Substitutions in a minibinder against eukaryotic translation initiation factor 1b

Target, eukaryotic translation initiation factor 1b isoform X2: MSTIQNLQSFGTEDYIHIRIQQRNGRKTLTTVQGIADDYDKKKLVKAFKKKFACNGTVIEHPEYGEVIQLQGDQRKNICQFLLEVGIVKEEQLKVHGF

Starting binder, 85 residues: NNNLENGIDISEAEQERLGRELFNRVRGMPEGERAAAIRERVREFVRAGMSRHSIIATLVRMRRMTSNPILREQIFDVQIEVYVQ

Structure prediction before any mutation:
């Protein structure tokens, strides 16, 4: 049993990914990918919109499934929310574009 | 600002103990009464001075104790309520 030497290989596909999207002349969008299926993402979007005073929706991505999309650069706000509500641990977050 | 204004943090062992106590209490209840019981327990935690962080951590541990999707969602609703209120 050689599991000790494999400890560092787990968990990399289980990240929650937070990305921004910026287009020429258009407002920034923030996407949140990878939240576990047993969390109601529509309820999360409703809470995000209220807490961050922003627009948002759940979209279906061909590759990633349900993805949360918010208006604006919400990267810091989303990280704080997810950690404080207990959906994610800090080591499970990957924030892109910093 | 004083951290005591946000309540008192409890240990992981206490979070686990309180989460298990609440789980055992609600799983013996009719499904329609469980959400109200969880919210009432949270109010007791607030009156006892528990921090918002510790209350949520307790609910996170409670949620991990069940695979019942309805109960998991009921607990999650309260987690959100504690954070956004």

The target's site combines helical residues, including Lys43, Leu44, Ala47, Lys50, Lys51, Phe81, Glu84 and Val85, with loops bearing Asp38, Tyr39 and Asp40 and Gly86, Ile87 and Lys89. The binder faces it with helices 3 and 4. Every structure and outcome here is computed, and none is measured. Each candidate is made from the best design so far and compared with it.

1. What does Arg63Gly, in the binder's helix 3, do? Result: Predicted affinity decreases. Arg63 forms a salt bridge with the target's Asp38, hydrogen-bonds to its backbone, and both hydrogen-bonds to and rests against Tyr39. Glycine has no side chain to do this work, which probably explains why the candidate cannot be placed reliably.

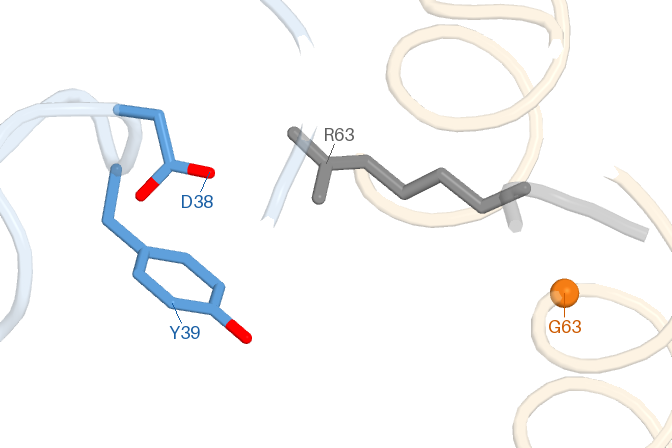
Arg63Gly beside target Asp38 and Tyr39, with the old side chain gray, the new one orange and target residues blue. These views use one predicted model apiece and draw its polar contacts as dashes; some don't hold up in repeat predictions, and the text doesn't count them.

2. How does Arg63His+Asp77Tyr+Ile80Val fare? Result: It is predicted to bind more weakly. Histidine is shorter than arginine and mostly neutral, tyrosine cannot keep Asp77's salt bridge with the target's Lys43, and valine shortens a side chain that only grazes target Ala47 and Val85. The binding geometry is uncertain, and the three effects cannot be separated.

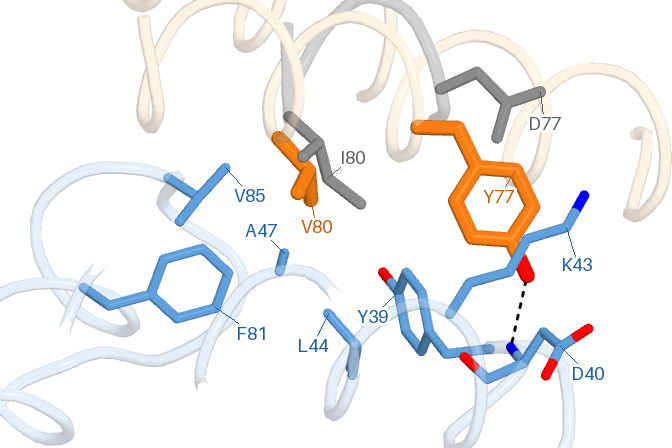
Asp77Tyr and Ile80Val near target Asp40, Lys43, Leu44, Ala47 and Val85.

3. What follows from Val60Ser+Arg63Ile+Arg72Asn? Result: The candidate is less likely to bind, by the model, and has no dependable placement. Both arginines that pair with the target's Asp38 are gone, and polar serine replaces the valine lying against target Gly86. Losing charge complementarity is a plausible cause. The starting design remains the best design so far.

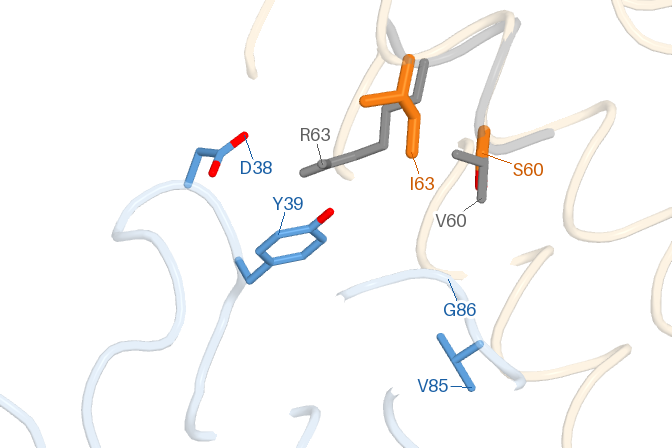
Arg63Ile and Val60Ser, overlaid on the earlier pose, with target Asp38, Tyr39, Val85 and Gly86.

4. What is the effect of Val84Met, near the end of helix 4? Result: Predicted affinity increases greatly. Valine touches only the target's Phe81, while methionine keeps that contact and extends to Ala47, Lys50 and Lys51. Lysines have hydrocarbon stems beneath their charged tips, so a long, flexible, nonpolar side chain probably finds more surface to cover here. Val84Met is carried forward.

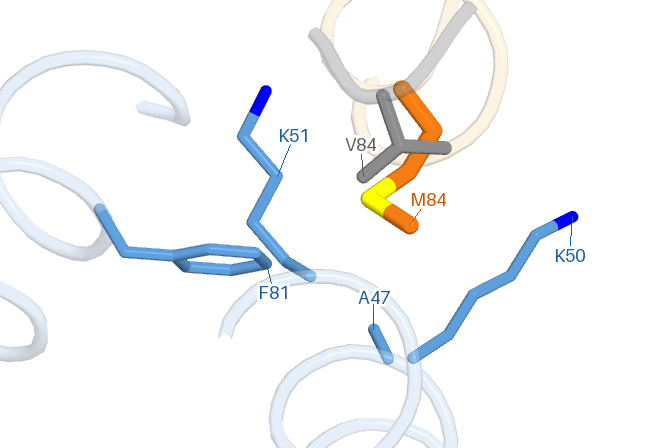
Val84Met with target Ala47, Lys50, Lys51 and Phe81.

5. How does Asn3Pro+Met62Ala+Phe76Gly compare? Result: It is expected to be a much stronger binder. Positions 3 and 62 have no lasting target contact before or after. Phe76 lies against the target's Tyr39, Leu44 and Ile87, whereas glycine merely brushes Tyr39. Binder Arg72 now rests against target Asp38, and Glu73 gains a backbone-to-backbone hydrogen bond with Asp38 and contact with Asp40, although Glu73 and Asp77 lose their salt bridges to target Lys43. Removing the ring may let helix 4 settle closer, but no candidate isolates that substitution. All three are carried forward.

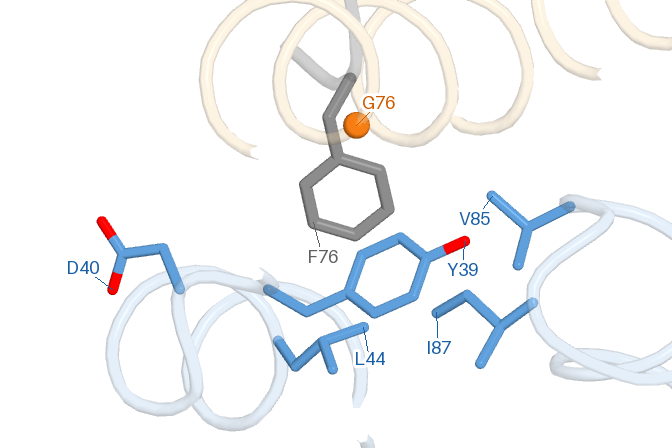
Phe76Gly with target Tyr39, Asp40, Leu44, Val85 and Ile87.

6. What happens with Gln79Glu+Ile80Leu+Met84Arg, all in helix 4? Result: The combination is predicted to be severely damaging, and no trustworthy complex emerges. Gln79 hydrogen-bonds to the backbone of the target's Val85, and glutamate lacks its donor group. Leucine reshapes Ile80, which by now nestles against target Lys43, Leu44 and Val85. Arginine would bring positive charge toward target Lys50 and Lys51. Any of these could contribute.

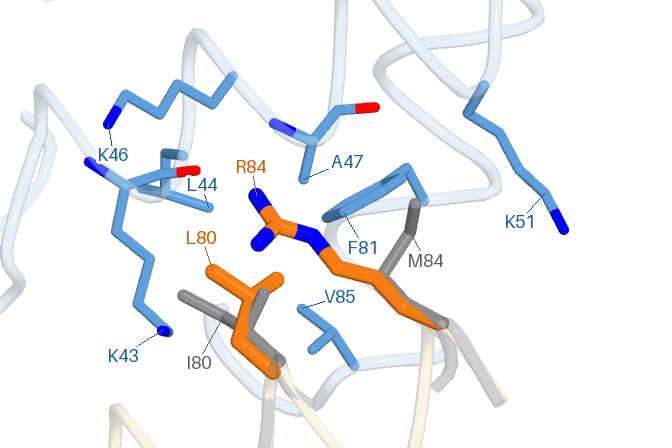
Met84Arg and Ile80Leu, overlaid on the earlier pose, with target Lys43, Leu44, Ala47, Lys51, Phe81 and Val85.

7. Where does Ile56Val+Tyr83Glu+Met84Ser lead? Result: Predicted affinity decreases sharply. Ile56 touches the target's Val85, while Tyr83 covers Lys51, Phe81, Glu84 and Val85 and hydrogen-bonds to Glu84. The candidate's position is unresolved, but putting polar residues at both 83 and 84 would leave the target's Phe81 patch poorly covered, and the new glutamate may repel target Glu84.

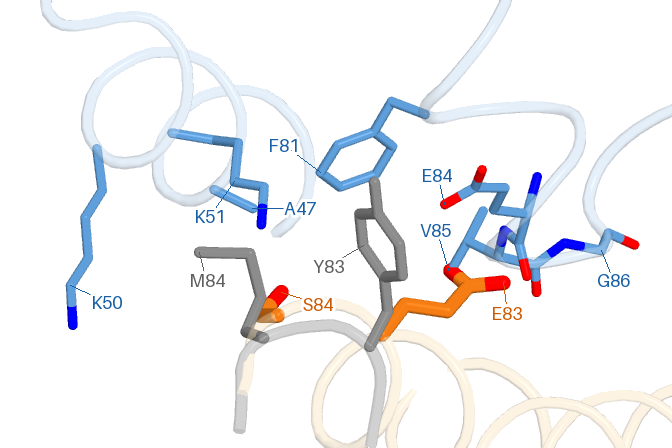
Tyr83Glu and Met84Ser, overlaid on the earlier pose, with target Ala47, Lys51, Phe81, Glu84 and Val85.

8. What does Arg64Ala+Arg72Gln+Gln79Leu do? Result: It is predicted to bind far more weakly, with no well-defined docking. Alanine removes a positive charge near the target's Lys89, which ought to help. However, glutamine cannot keep Arg72's salt bridge with target Asp38, and leucine cannot make Gln79's hydrogen bond to the target's Val85 backbone. These losses may outweigh the relief.

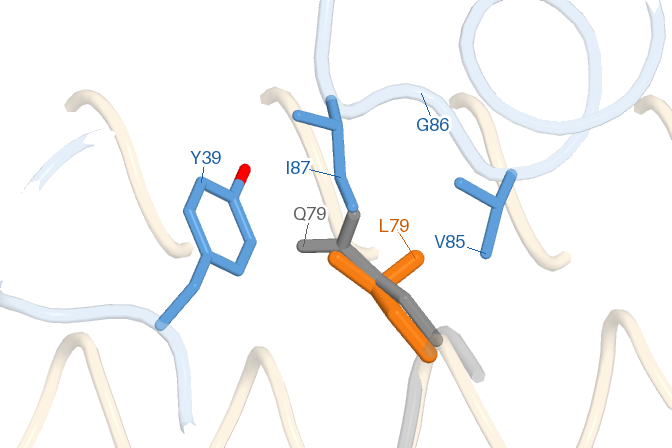
Gln79Leu, overlaid on the earlier pose, with target Tyr39, Val85, Gly86 and Ile87.

9. How does Arg63Tyr+Glu73Arg+Tyr83Met fare? Result: A weaker binder is expected. Tyr63 touches the target's Asp38 and Tyr39 and hydrogen-bonds to Asp38, but has no salt bridge. Arg73 turns a repulsion with target Asp40 into a salt bridge, while losing the backbone bond to Asp38. Met83 still covers target Phe81, Glu84 and Val85, trading the hydrogen bond to Glu84 for a backbone one with Lys51. Meanwhile Ile80 loses target Val85, and Met84 loses target Lys51 and Phe81. The new charge pair apparently cannot offset the losses.

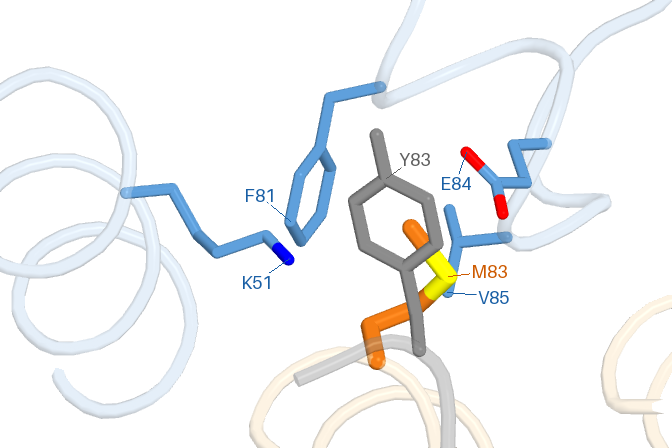
Tyr83Met with target Lys51, Phe81, Glu84 and Val85.

10. What is the effect of Asp77Trp, in helix 4? Result: The candidate is far less likely to bind, by the model. Asp77 touches the target's Lys43 and sits near the like charge of Asp40. Tryptophan removes that repulsion and spreads over target Tyr39, Asp40, Lys43 and Leu44, and Gln79 gains a bond to the target's Gly86 backbone. Yet Arg63 loses both its salt bridge and its backbone hydrogen bond with target Asp38. The bulky ring seems to shift the binder, buying local contact at the expense of an anchor.

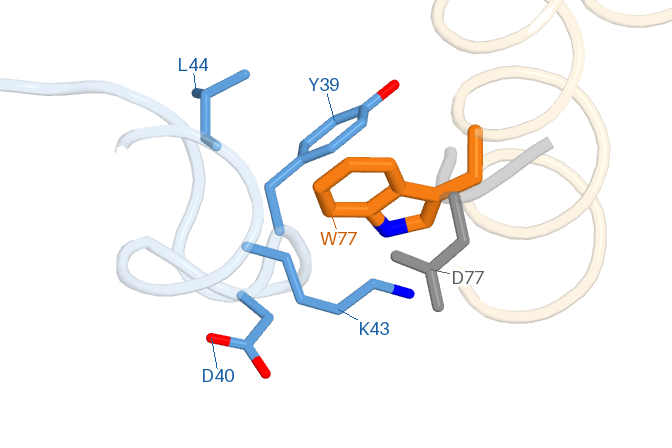
Asp77Trp with target Tyr39, Asp40, Lys43 and Leu44.

11. What follows from Arg72Asn+Glu73Pro+Ile80Ala? Result: Predicted affinity decreases steeply, and the model cannot settle on an arrangement. Asparagine gives up the salt bridge with the target's Asp38. Proline may distort helix 4 where its backbone bonds to that same residue, and alanine is probably too small to replace Ile80 against target Lys43, Leu44 and Val85.

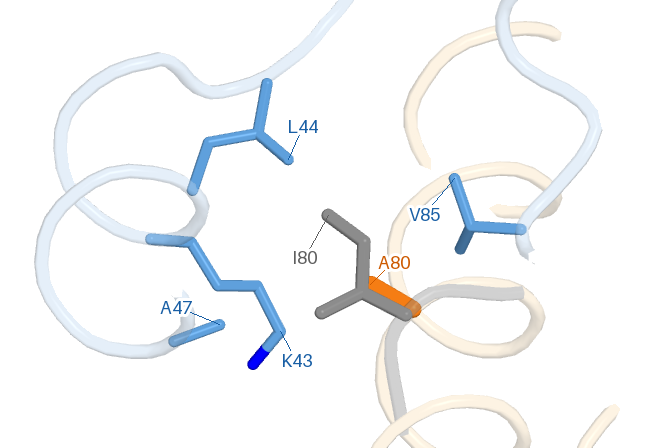
Ile80Ala, overlaid on the earlier pose, with target Lys43, Leu44, Ala47 and Val85.

12. How does Ile56Leu+Tyr83Ala+Met84Val compare? Result: It is predicted to be tolerated, with little change. Leu56 touches the target's Glu84 as well as Val85. Ala83 keeps only target Phe81 and Val85, and Val84 only Ala47 and Phe81. Elsewhere Gln79 gains a hydrogen bond to target Tyr39, Ile80 loses target Val85, and binder Arg39 nears the like charge of target Lys43. Compared with candidate 7, this suggests that nonpolar character at 83 and 84 matters more than size, though the contacts do not fully explain why losing methionine costs so little. The substitutions are not kept.

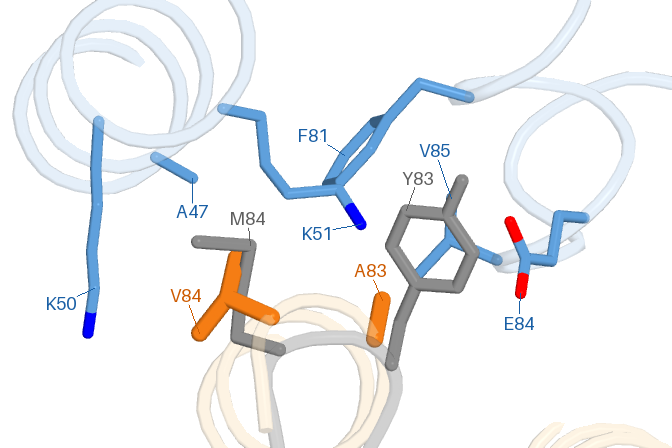
Tyr83Ala and Met84Val with target Ala47, Lys50, Lys51, Phe81, Glu84 and Val85.

13. What happens with Arg64Pro+Arg72Leu+Glu73Met? Result: Predicted affinity is about unchanged. Pro64 and Met73 remove repulsions with the target's Lys89 and Asp40, respectively. Met73 keeps the backbone bond to target Asp38, and Leu72 touches Asp38 without a salt bridge. Gln79 gains a hydrogen bond to target Tyr39, while Arg63 loses its bond to the Asp38 backbone but keeps its salt bridge. Gains and losses may cancel, and Arg72 appears replaceable in this setting. The best design so far stands.

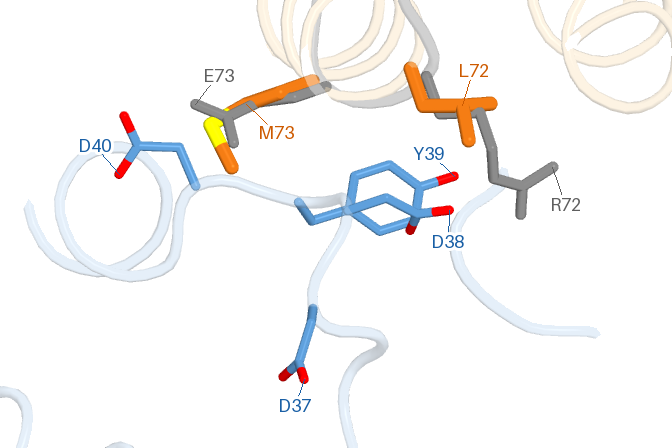
Glu73Met and Arg72Leu with target Asp37, Asp38, Tyr39 and Asp40.

14. What does Arg63Tyr do alone? Result: It is predicted to bind much more weakly, without a credible docked structure. Tyrosine can hydrogen-bond, but lacks the positive charge that complements the target's Asp38. The milder decline in candidate 9 suggests that the accompanying substitutions there partly compensated.

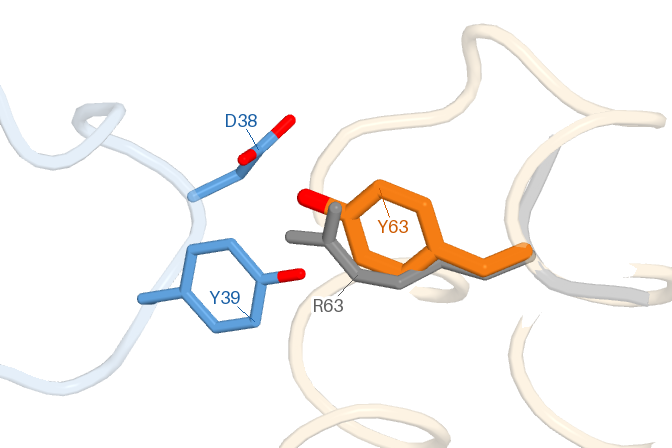
Arg63Tyr, overlaid on the earlier pose, with target Asp38 and Tyr39.

15. Where does Arg63Met+Arg72Ser+Glu73Lys lead? Result: The candidate is expected to be a far weaker binder, and its orientation is in doubt. Lysine could in principle pair with the target's Asp40, but both salt bridges to target Asp38 are forfeited. Methionine offers much of arginine's length without its charge, so reach alone is probably insufficient.

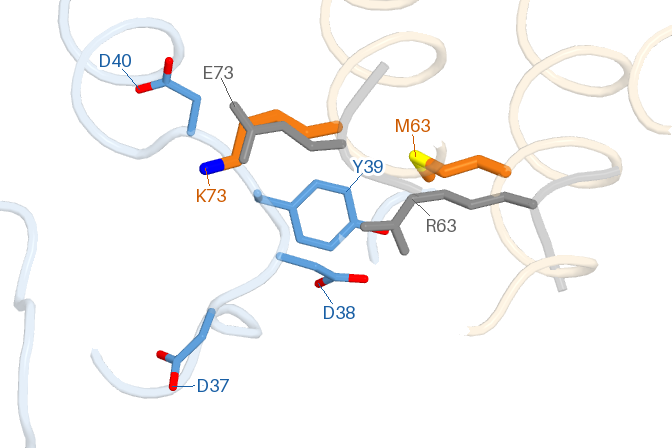
Glu73Lys and Arg63Met with target Asp37, Asp38, Tyr39 and Asp40.

16. What is the effect of Arg63Phe? Result: This substitution is predicted to be highly damaging. A phenyl ring might lie against the target's Tyr39, but it supplies neither charge nor hydrogen bonds for Asp38. No reliable placement is found, consistent with a need for arginine's polar tip.

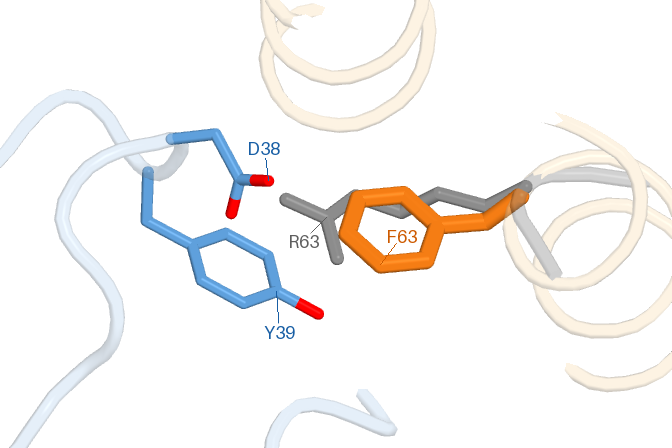
Arg63Phe, overlaid on the earlier pose, with target Asp38 and Tyr39.

17. How does Arg27Lys, in helix 1, fare? Result: It is predicted to bind about equally well. Neither side chain makes a persistent target contact, and the charge is conserved, so little effect is unsurprising. The substitution is not kept.

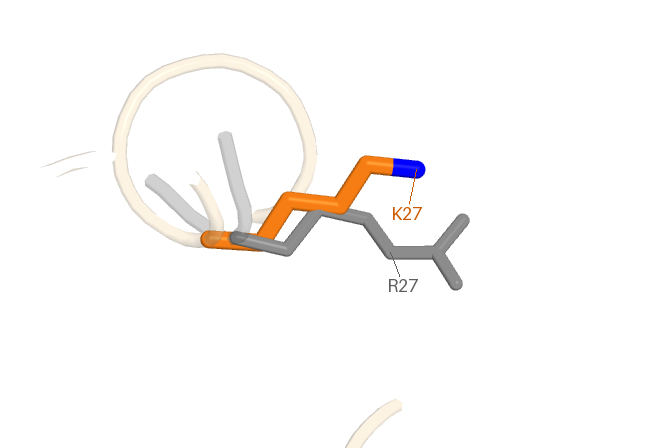
Arg27Lys, with no target residue close enough to be drawn.

The best design overall is candidate 5, carrying Asn3Pro+Met62Ala+Phe76Gly+Val84Met. It is predicted to bind far more tightly than the starting design, and its interface is modelled with confidence.

Final binder: NNPLENGIDISEAEQERLGRELFNRVRGMPEGERAAAIRERVREFVRAGMSRHSIIATLVRARRMTSNPILREQIGDVQIEVYMQ

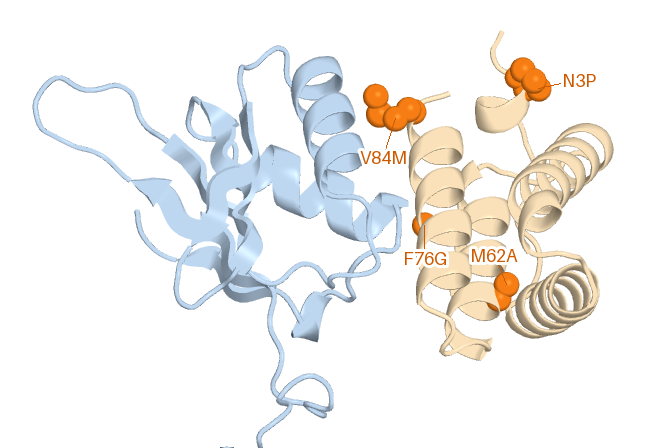
The final complex, with the target pale blue, the binder pale orange and side chains that differ from the start as orange spheres.

At the target's Asp38 and Tyr39, the predictions favor arginine at binder position 63, which combines charge, hydrogen bonding and surface contact. Every candidate that replaces it has lower predicted affinity. Arg72 and the backbone of position 73 support this anchor, though leucine and methionine at those positions are tolerated together with Arg64Pro.

At the target's Ala47, Phe81, Val85 and neighboring lysine stems, the predictions favor nonpolar coverage. Methionine at binder position 84 gives the clearest single gain, beside Tyr83, with Ile56 and Val60 covering target Val85 and Gly86. Between the two regions, the favored design has glycine at 76, Gln79 bonding to the target's Val85 backbone, Ile80 against target Leu44, and Glu81 paired with target Lys43. The evidence for 76, 79 and 80 comes only from combined substitutions, and position 81 is untested.

The predictions argue against removing the charge at 63, placing a bulky ring at 77, or putting strongly polar or charged residues at 83 and 84. Added contact appears useful only when the binder keeps its hold on the target's Asp38.